# Side-chain changes in a nanobody designed against a *Peribacillus* recombinase family protein

The target was a recombinase family protein from *Peribacillus*, possibly a single domain of it.

Target sequence: MLIKTVAIYNRISRDNNESEDVLLNHRTITKRLCESKSYKYKLYEEIESGGKFEERKVLLQLLKDIAQGLYDGLVVVELSRIARDNLYSQMIAKVLEENDVPIITPSRIFNLNDESDRFMFDVSLTFI

Starting nanobody, numbered sequentially along the chain: EVQLVESGGGLVQAGGSLRLSCVASGITFPDQLMAWYRQPPGNERDWVATILLGLTIVADSVKGRFTVSRDNAKNTLYLQMNSLEPEDTATYYCWDFNSEIWGQGTLVTVSS

The predicted pose of the binder on its target:
Amino acid sequence: MLIKTVAIYNRISRDNNESEDVLLNHRTITKRLCESKSYKYKLYEEIESGGKFEERKVLLQLLKDIAQGLYDGLVVVELSRIARDNLYSQMIAKVLEENDVPIITPSRIFNLNDESDRFMFDVSLTFI
Amino acid sequence: EVQLVESGGGLVQAGGSLRLSCVASGITFPDQLMAWYRQPPGNERDWVATILLGLTIVADSVKGRFTVSRDNAKNTLYLQMNSLEPEDTATYYCWDFNSEIWGQGTLVTVSS
């Protein structure tokens, strides 16, 4: 699998009192990762408040763009930044699996069509 | 101008089925993200199901009972509701992501 063009997704949560400094730090980490790998990238950044589906506009636009074939990979600081609850995680996982889009973190690449990687993704929801 | 019109609601006995329709105008199928929500009497609006480019997912509470689909030629989003329970009683709304438009809703009442 050749990864050339990726989406970066960075999210912070007002529910956890996270500041914009956290978002800036995550932006720096994910941009540096992409630069080190020579990925072309587009940023998707979100400040989440509440857990309502309609309020996750940036995430929803990202999933639509992935489903349209715009990206070879999804870059995040860690798995827990993608999904917060079981509802969104199942939609996200389905979109990524069906479009063959891996999740890329500083530590490794996760392929959700792989059973152990999917288990790691699902477990990340339990400890947040 | 985007318009969403729901229909198909009504009174049904527990265990019964209904098929809701949402006819859309002013949007381009099939690449739109669309969803069904419901608002039980006296409660907040809850997510029920989403469709994105043919990929579908439903809420855990209705998994195995509700199915979302759409007919691009008719610009219509469907919600097939089977094995209905009294707790499914709600006003059901369709929603379009791009326009952020809600329909007016269609009432479903499930009697025991």
């Amino acid at each position: 699998m050749l990864i050339k063009t990726v989406a970066i997704y960075n999210r912070i949560s007002r529910d956890n009192n996270e500041s914009e400094d956290v978002l800036l730090n995550h932006r720096t980490i994910t941009k540096r990762l992409c630069e080190s790998k020579s990925y072309k990238y587009k940023l998707y950044e979100e400040i989440e408040s509440g857990g309502k589906f309609e309020e996750r506009k940036v995430l929803l636009q990202l999933l639509k763009d992935i489903a349209q074939g715009l990206y070879d990979g999804l870059v995040v600081v860690e798995l827990s930044r993608i999904a917060r609850d079981n509802l969104y995680s199942q939609m996200i996982a389905k979109v990524l699996e069906e479009n063959d889009v891996p999740i890329i973190t500083p530590s490794r690449i996760f392929n959700l069509n792989d059973e152990s990687d999917r288990f790691m993704f699902d477990v990340s929801l339990t400890f947040i | 101008e985007v318009q969403l019109v729901e229909s198909g609601g009504g009174l049904v006995q527990a265990g019964g089925s209904l098929r809701l329709s949402c006819v859309a105008s002013g949007i381009t199928f099939p690449d739109q993200l669309m969803a069904w929500y419901r608002q039980p009497p006296g409660n907040e609006r809850d997510w029920v199901a989403t469709i994105l480019l043919g990929l579908t997912i439903v809420a855990d509470s209705v998994k195995g009972r509700f199915t979302v689909s759409r007919d691009n030629a008719k610009n219509t989003l469907y919600l097939q509701m089977n094995s209905l329970e009294p707790e499914d009683t709600a006003t059901y709304y369709c929603w379009d992501f791009n326009s952020e438009i809600w329909g007016q809703g269609t009432l479903v009442t499930v009697s025991s």

All structures and binding effects described here were predicted by computation, and none was measured.

## 1. L55R and W95N

Combining L55R in CDR2 with W95N in CDR3 reduced predicted binding relative to the starting design. The nanobody's L55 had rested against target K94, V95 and E98, and its W95 against target E54 and L60. Both changes replaced nonpolar surface with polar groups, but the mutant could not be placed reliably, and neither could be singled out.

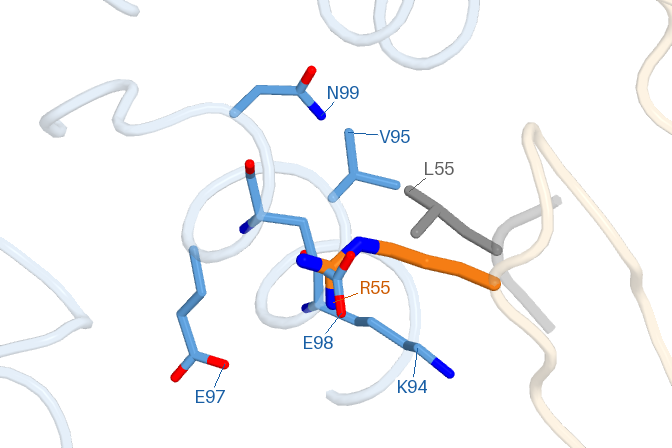
L55R, laid onto the earlier pose near target K94, V95 and E98, with the old side chain gray, the new one orange and target residues blue. These views use one predicted model apiece and draw its polar contacts as dashes; the text follows the consensus of the predictions, so the two can differ.

## 2. D31K and L53S

With D31K in CDR1 and L53S in CDR2, predicted binding was essentially unchanged. Like the aspartate before it, K31 only grazed target K64 and Q68. Serine gave up the leucine's packing against target A67 and Q68, retaining just a faint contact with A67. Neither side chain therefore seemed critical, and the starting sequence remained the working design.

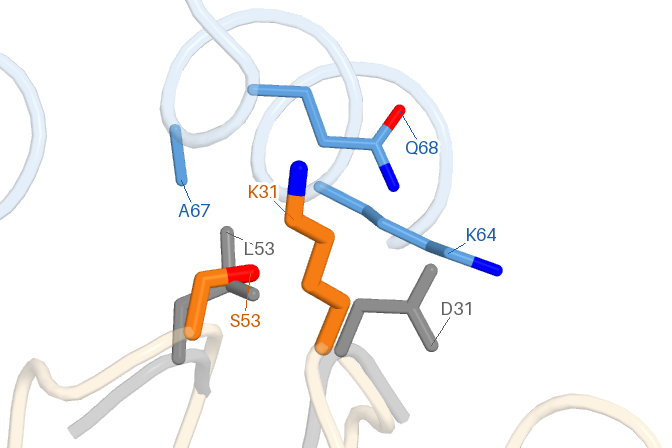
L53S and D31K beside target K64, A67 and Q68.

## 3. F97G

The single CDR3 change F97G was computed to be unfavorable. The phenylalanine had lain against K57, L60 and Q61 on a target helix, and without it no dependable pose emerged. Glycine removes the side chain and loosens the backbone, so lost packing, added flexibility or both probably accounted for the decline.

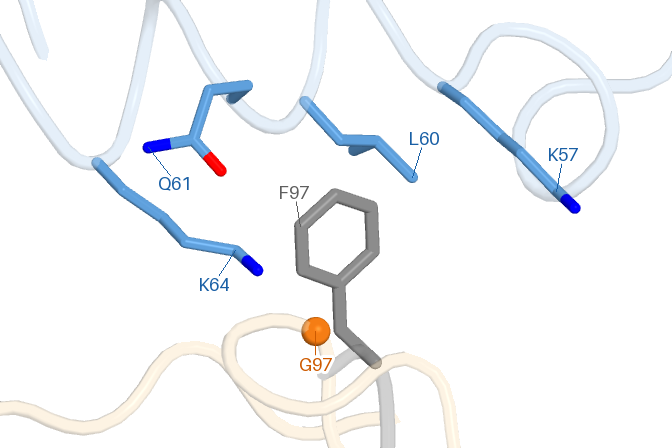
F97G beside target K57, L60, Q61 and K64.

## 4. T50V, L52R, T56S and F97Y

A mutant carrying T50V, L52R and T56S in CDR2 and F97Y in CDR3 ranked lower than the working design. Its placement was uncertain. The nanobody's T50 had contacted target F53 and M91, L52 had met target L63, K64 and A67, and the backbone of T56 had hydrogen-bonded to target K94. Arginine beside target K64 was a plausible liability, although the hydroxyl lost at binder position 50 or gained at 97 might also have mattered.

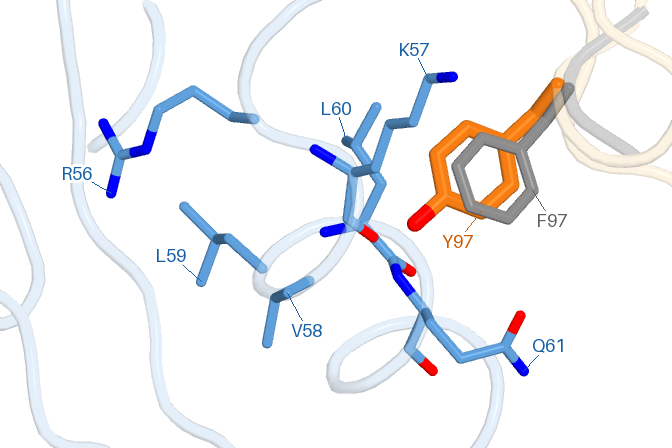
F97Y, laid onto the earlier pose near target K57, L60 and Q61.

## 5. D31E and E100L

Predicted binding was weaker after D31E in CDR1 and E100L in CDR3, and the complex could not be modelled with confidence. The first change preserved the charge of a marginal residue. The second removed the carboxylate that had formed a salt bridge with target K57, making it the likelier cause, though it was not tested alone.

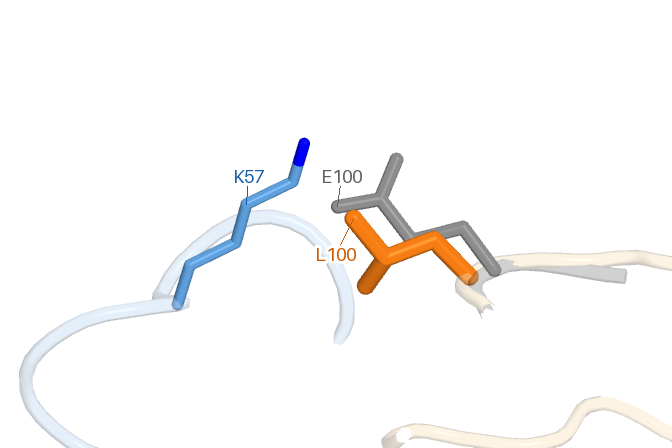
E100L beside target K57.

## 6. L33I and L55Y

L33I in CDR1 together with L55Y in CDR2 improved predicted binding, and this mutant became the working design. I33 kept the contact with target L60 and also reached K64. Y55 retained the packing on target K94, V95 and E98, extended to A67 and hydrogen-bonded to N99. Tyrosine seemed suited to this site, offering a ring to its nonpolar surface and a hydroxyl to its polar rim, but the credit belonged to the pair.

Elsewhere, the nanobody's L52 exchanged target A67 for M91, and its L53 gained target K64. The salt bridge from framework E44 to target K52 disappeared, as did the contact between binder F97 and target Q61.

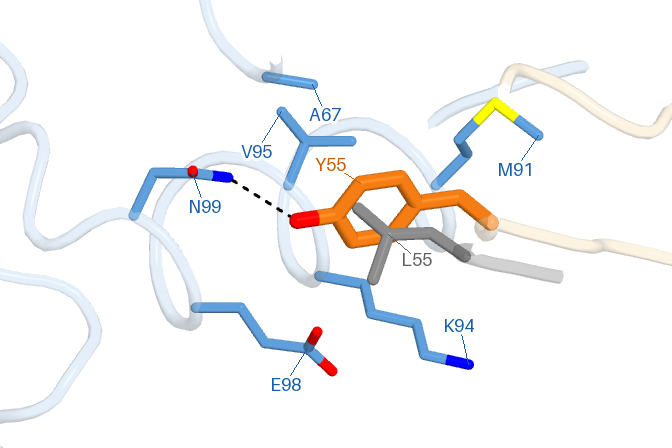
L55Y among target A67, M91, K94, V95, E98 and N99.

## 7. T56M and F97I

The mutant with T56M in CDR2 and F97I in CDR3 ranked higher, and both changes were carried forward. Binder position 56 had by now only a slight contact with target M91 and K94, and methionine merely brushed M91. I97 lay against target K57 and L60, as the phenylalanine had. An aromatic ring was thus dispensable there, although the contacts did not explain the gain.

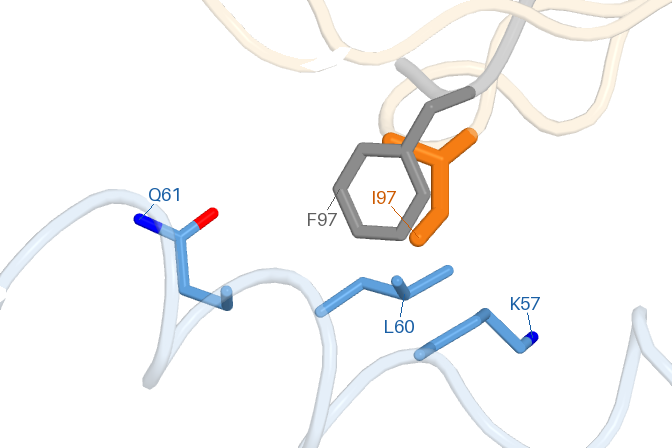
F97I beside target K57, L60 and Q61.

## 8. A35K and Y55W

Predicted binding fell sharply with A35K in CDR1 and Y55W in CDR2, and no reliable pose was found. In the working design, Y55 lay against target A67, M91, K94, V95 and E98 and hydrogen-bonded to E98 and N99, an arrangement that tryptophan, larger and lacking the hydroxyl, might not reproduce. The nanobody's A35 had no stable target contact, but a long, charged lysine could have disturbed its surroundings.

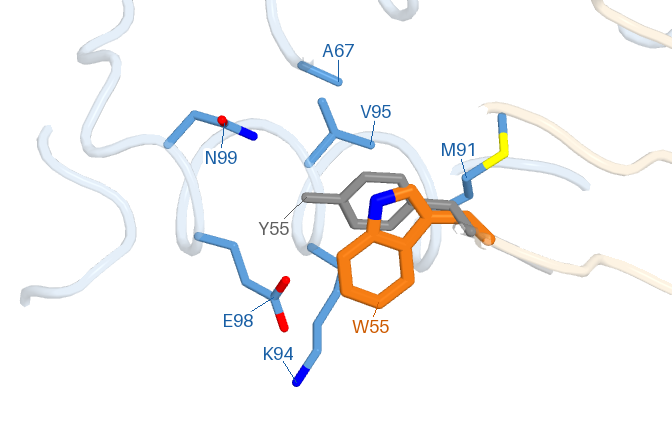
Y55W among target A67, M91, K94, V95, E98 and N99.

## 9. A35F and E100Y

Pairing A35F in CDR1 with E100Y in CDR3 was computed to be highly unfavorable. The mutant's position on the target was left unresolved. Tyrosine could not replace the salt bridge between binder E100 and target K57, while phenylalanine added considerable bulk in place of an alanine. Either could have contributed.

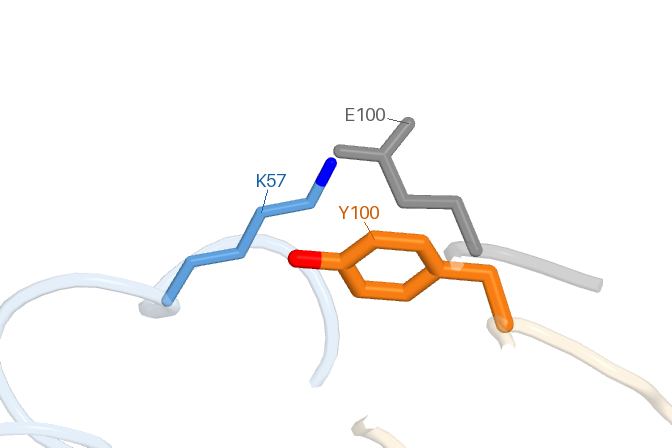
E100Y beside target K57.

## 10. A35F and M56L

When A35F was instead combined with M56L in CDR2, the mutant ranked far lower than the working design. Again there was no trustworthy pose. Because M56L was a conservative exchange at a residue that scarcely met target M91, suspicion fell on the enlarged side chain at binder position 35.

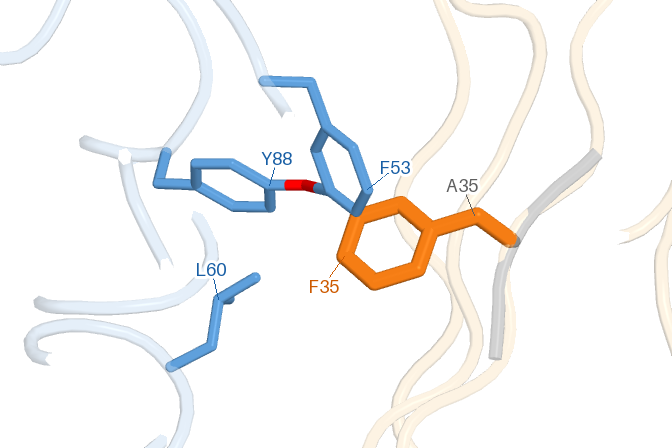
A35F, laid onto the earlier pose near target F53, L60 and Y88.

## 11. D31M, L53Y, Y55R and N98R

D31M in CDR1, L53Y and Y55R in CDR2, and N98R in CDR3 together gave much weaker predicted binding. The nanobody adopted a different pose. Its D31 had hydrogen-bonded to target Q68 and, through a backbone interaction, K64, whereas M31 made no lasting contact. Y53 kept target K64 but lost A67 and Q68.

R55 contacted target A67 and hydrogen-bonded to its backbone and to N99, but abandoned M91, K94, V95 and E98. R98 lay on target L60, where the asparagine had grazed Q61 and K64. The new contacts apparently did not compensate for those lost.

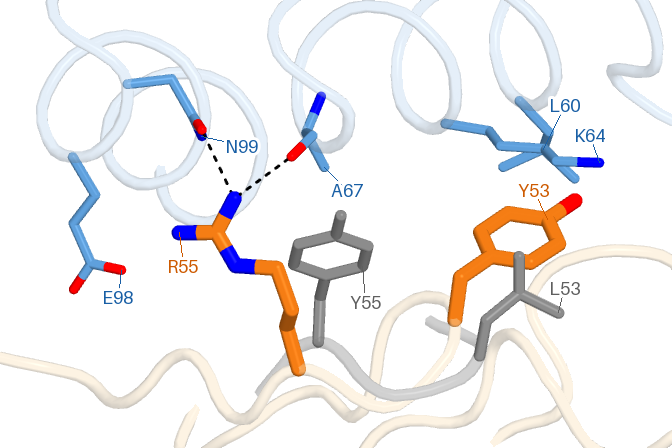
Y55R and L53Y near target K64, A67, E98 and N99, with the old binder laid onto the new pose.

## 12. D31G, M56F, I57Y and N98D

Predicted binding was greatly reduced by D31G in CDR1, M56F and I57Y in CDR2, and N98D in CDR3. Neither G31 nor F56 engaged the target consistently, and Y57 lay against target L87 and M91, where isoleucine had met Y88 and M91.

The pose shifted, separating binder T50 from target Y88 and binder L52 from target L60. Salt bridges formed from binder D98 to target K64 and from binder E44 to target K52, and binder Y37 hydrogen-bonded to target E54. These polar gains seemed a poor exchange for the lost packing and hydrogen bonds.

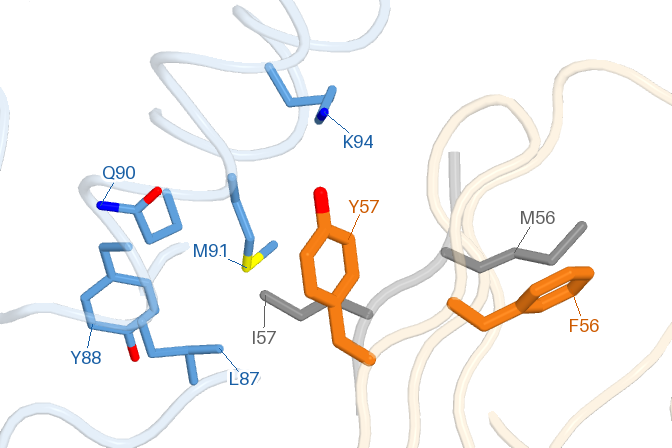
I57Y and M56F near target L87, Y88, M91 and K94.

## 13. A35W

On its own, the CDR1 change A35W ranked far lower. The alanine had made no persistent target contact, yet its replacement left the nanobody without a credible pose. Every larger residue tried here had accompanied a steep decline, and this mutant isolated the position. Space was probably limited, either within the nanobody or beneath target F53, L60 and Y88.

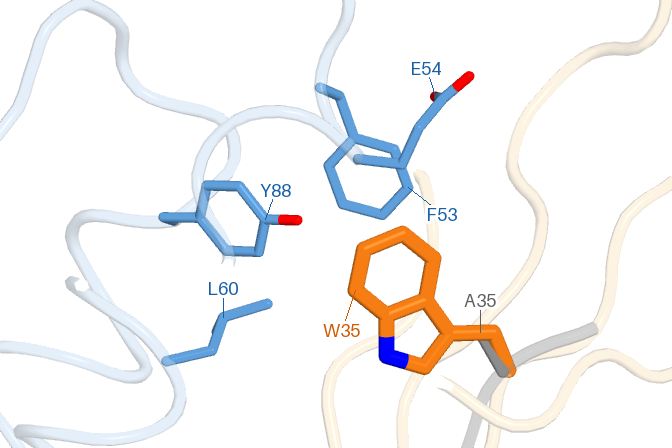
A35W near target F53, E54, L60 and Y88.

## 14. D31M, T50A, L52D and Y55I

D31M in CDR1, with T50A, L52D and Y55I in CDR2, was computed to be strongly unfavorable. No convincing pose remained. The changes removed the hydroxyls through which binder T50 could bond to target Y88, and binder Y55 to target E98 and N99. They also put a carboxylate where L52 had nestled among target L60, L63, K64 and M91. Burying that charge would probably be costly, but the individual effects were inseparable.

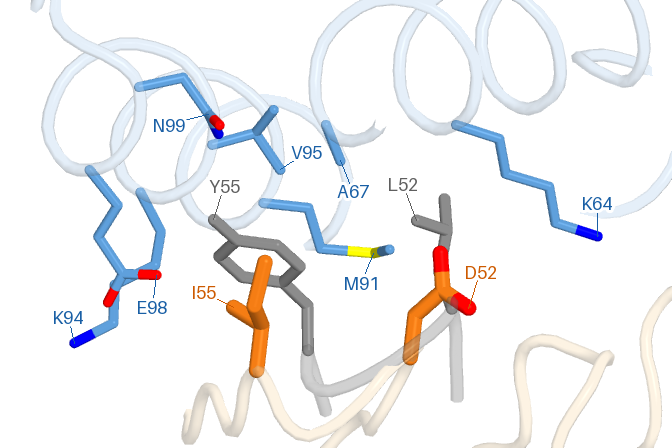
Y55I and L52D near target K64, A67, M91, E98 and N99.

## 15. I57A

Predicted binding was much stronger with the single CDR2 change I57A, which entered the working design. Alanine still contacted target Y88 and M91, and the nanobody's framework W47 gained a hydrogen bond to Y88. The smaller side chain may have let this target tyrosine settle against the framework, a reading consistent with the loss of Y88 contacts in the mutant containing I57Y.

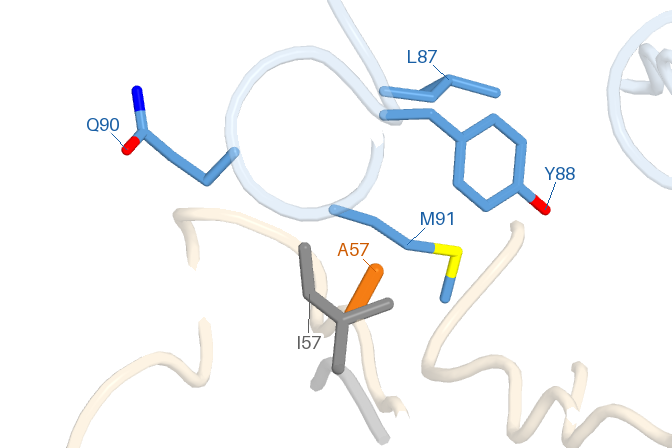
I57A beside target L87, Y88, Q90 and M91.

## 16. M34L, G54Q, W95E and E100D

M34L in CDR1, G54Q in CDR2, and W95E and E100D in CDR3 jointly improved predicted binding, and all were retained. Binder position 34 still had no regular target contact, and Q54 only skimmed target E98. D100 preserved the salt bridge to target K57, and binder N98 gained a hydrogen bond to target Q61. However, E95 gave up the tryptophan's packing on target E55, and both new carboxylates lay near that like charge. The contacts thus explained the gain only in part.

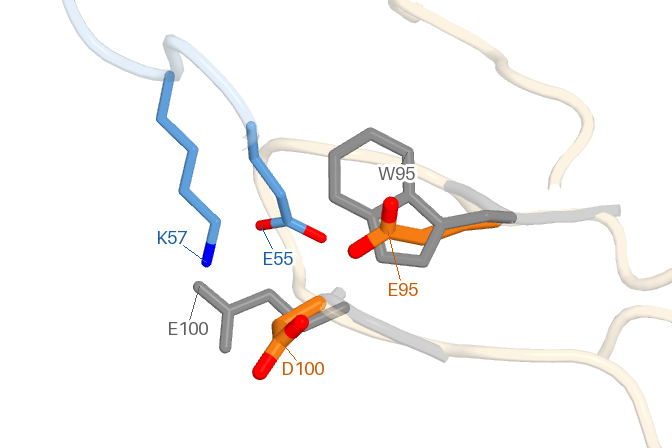
E100D and W95E beside target E55 and K57.

## What the predictions favored against this target

The best design was mutant 16, which ranked far higher than the start and had a confidently predicted interface. It carried L33I, M34L, G54Q, L55Y, T56M, I57A, W95E, F97I and E100D.

Final sequence: EVQLVESGGGLVQAGGSLRLSCVASGITFPDQILAWYRQPPGNERDWVATILLQYMAVADSVKGRFTVSRDNAKNTLYLQMNSLEPEDTATYYCEDINSDIWGQGTLVTVSS

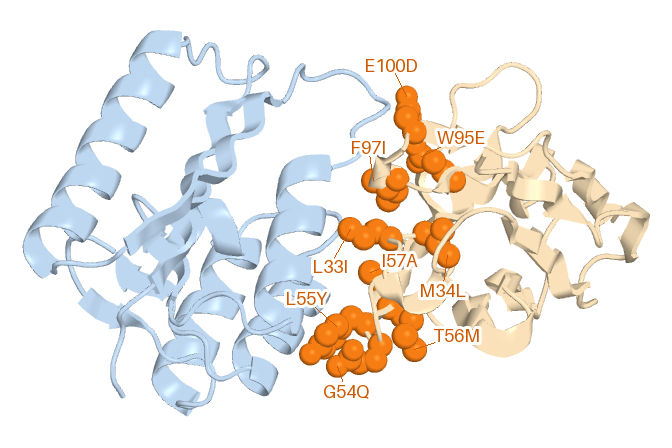
The final complex, with the target pale blue, the binder pale orange and side chains that differ from the start as orange spheres.

The predictions favored aliphatic side chains at binder positions 33, 52 and 97, gathered around target L60 and reaching K57, L63, K64 and M91. Tyrosine was preferred at binder position 55, combining packing on target M91, K94 and V95 with hydrogen bonds to E98 and N99. Target Y88 was best accommodated by a small residue at binder position 57, with hydrogen bonds from binder W47 and T50, while framework Y37, R45 and W102 covered target F53.

Among polar contacts, the better designs kept an acid at binder position 100 opposite target K57, and the best also linked binder N98 to target Q61 and binder D31 to target K64. The clearest things to avoid were bulk at binder position 35 and glycine at 97. Mutants with a charge at binder position 52, a large ring at 57 or no acid at 100 also ranked lower, although each carried other changes as well.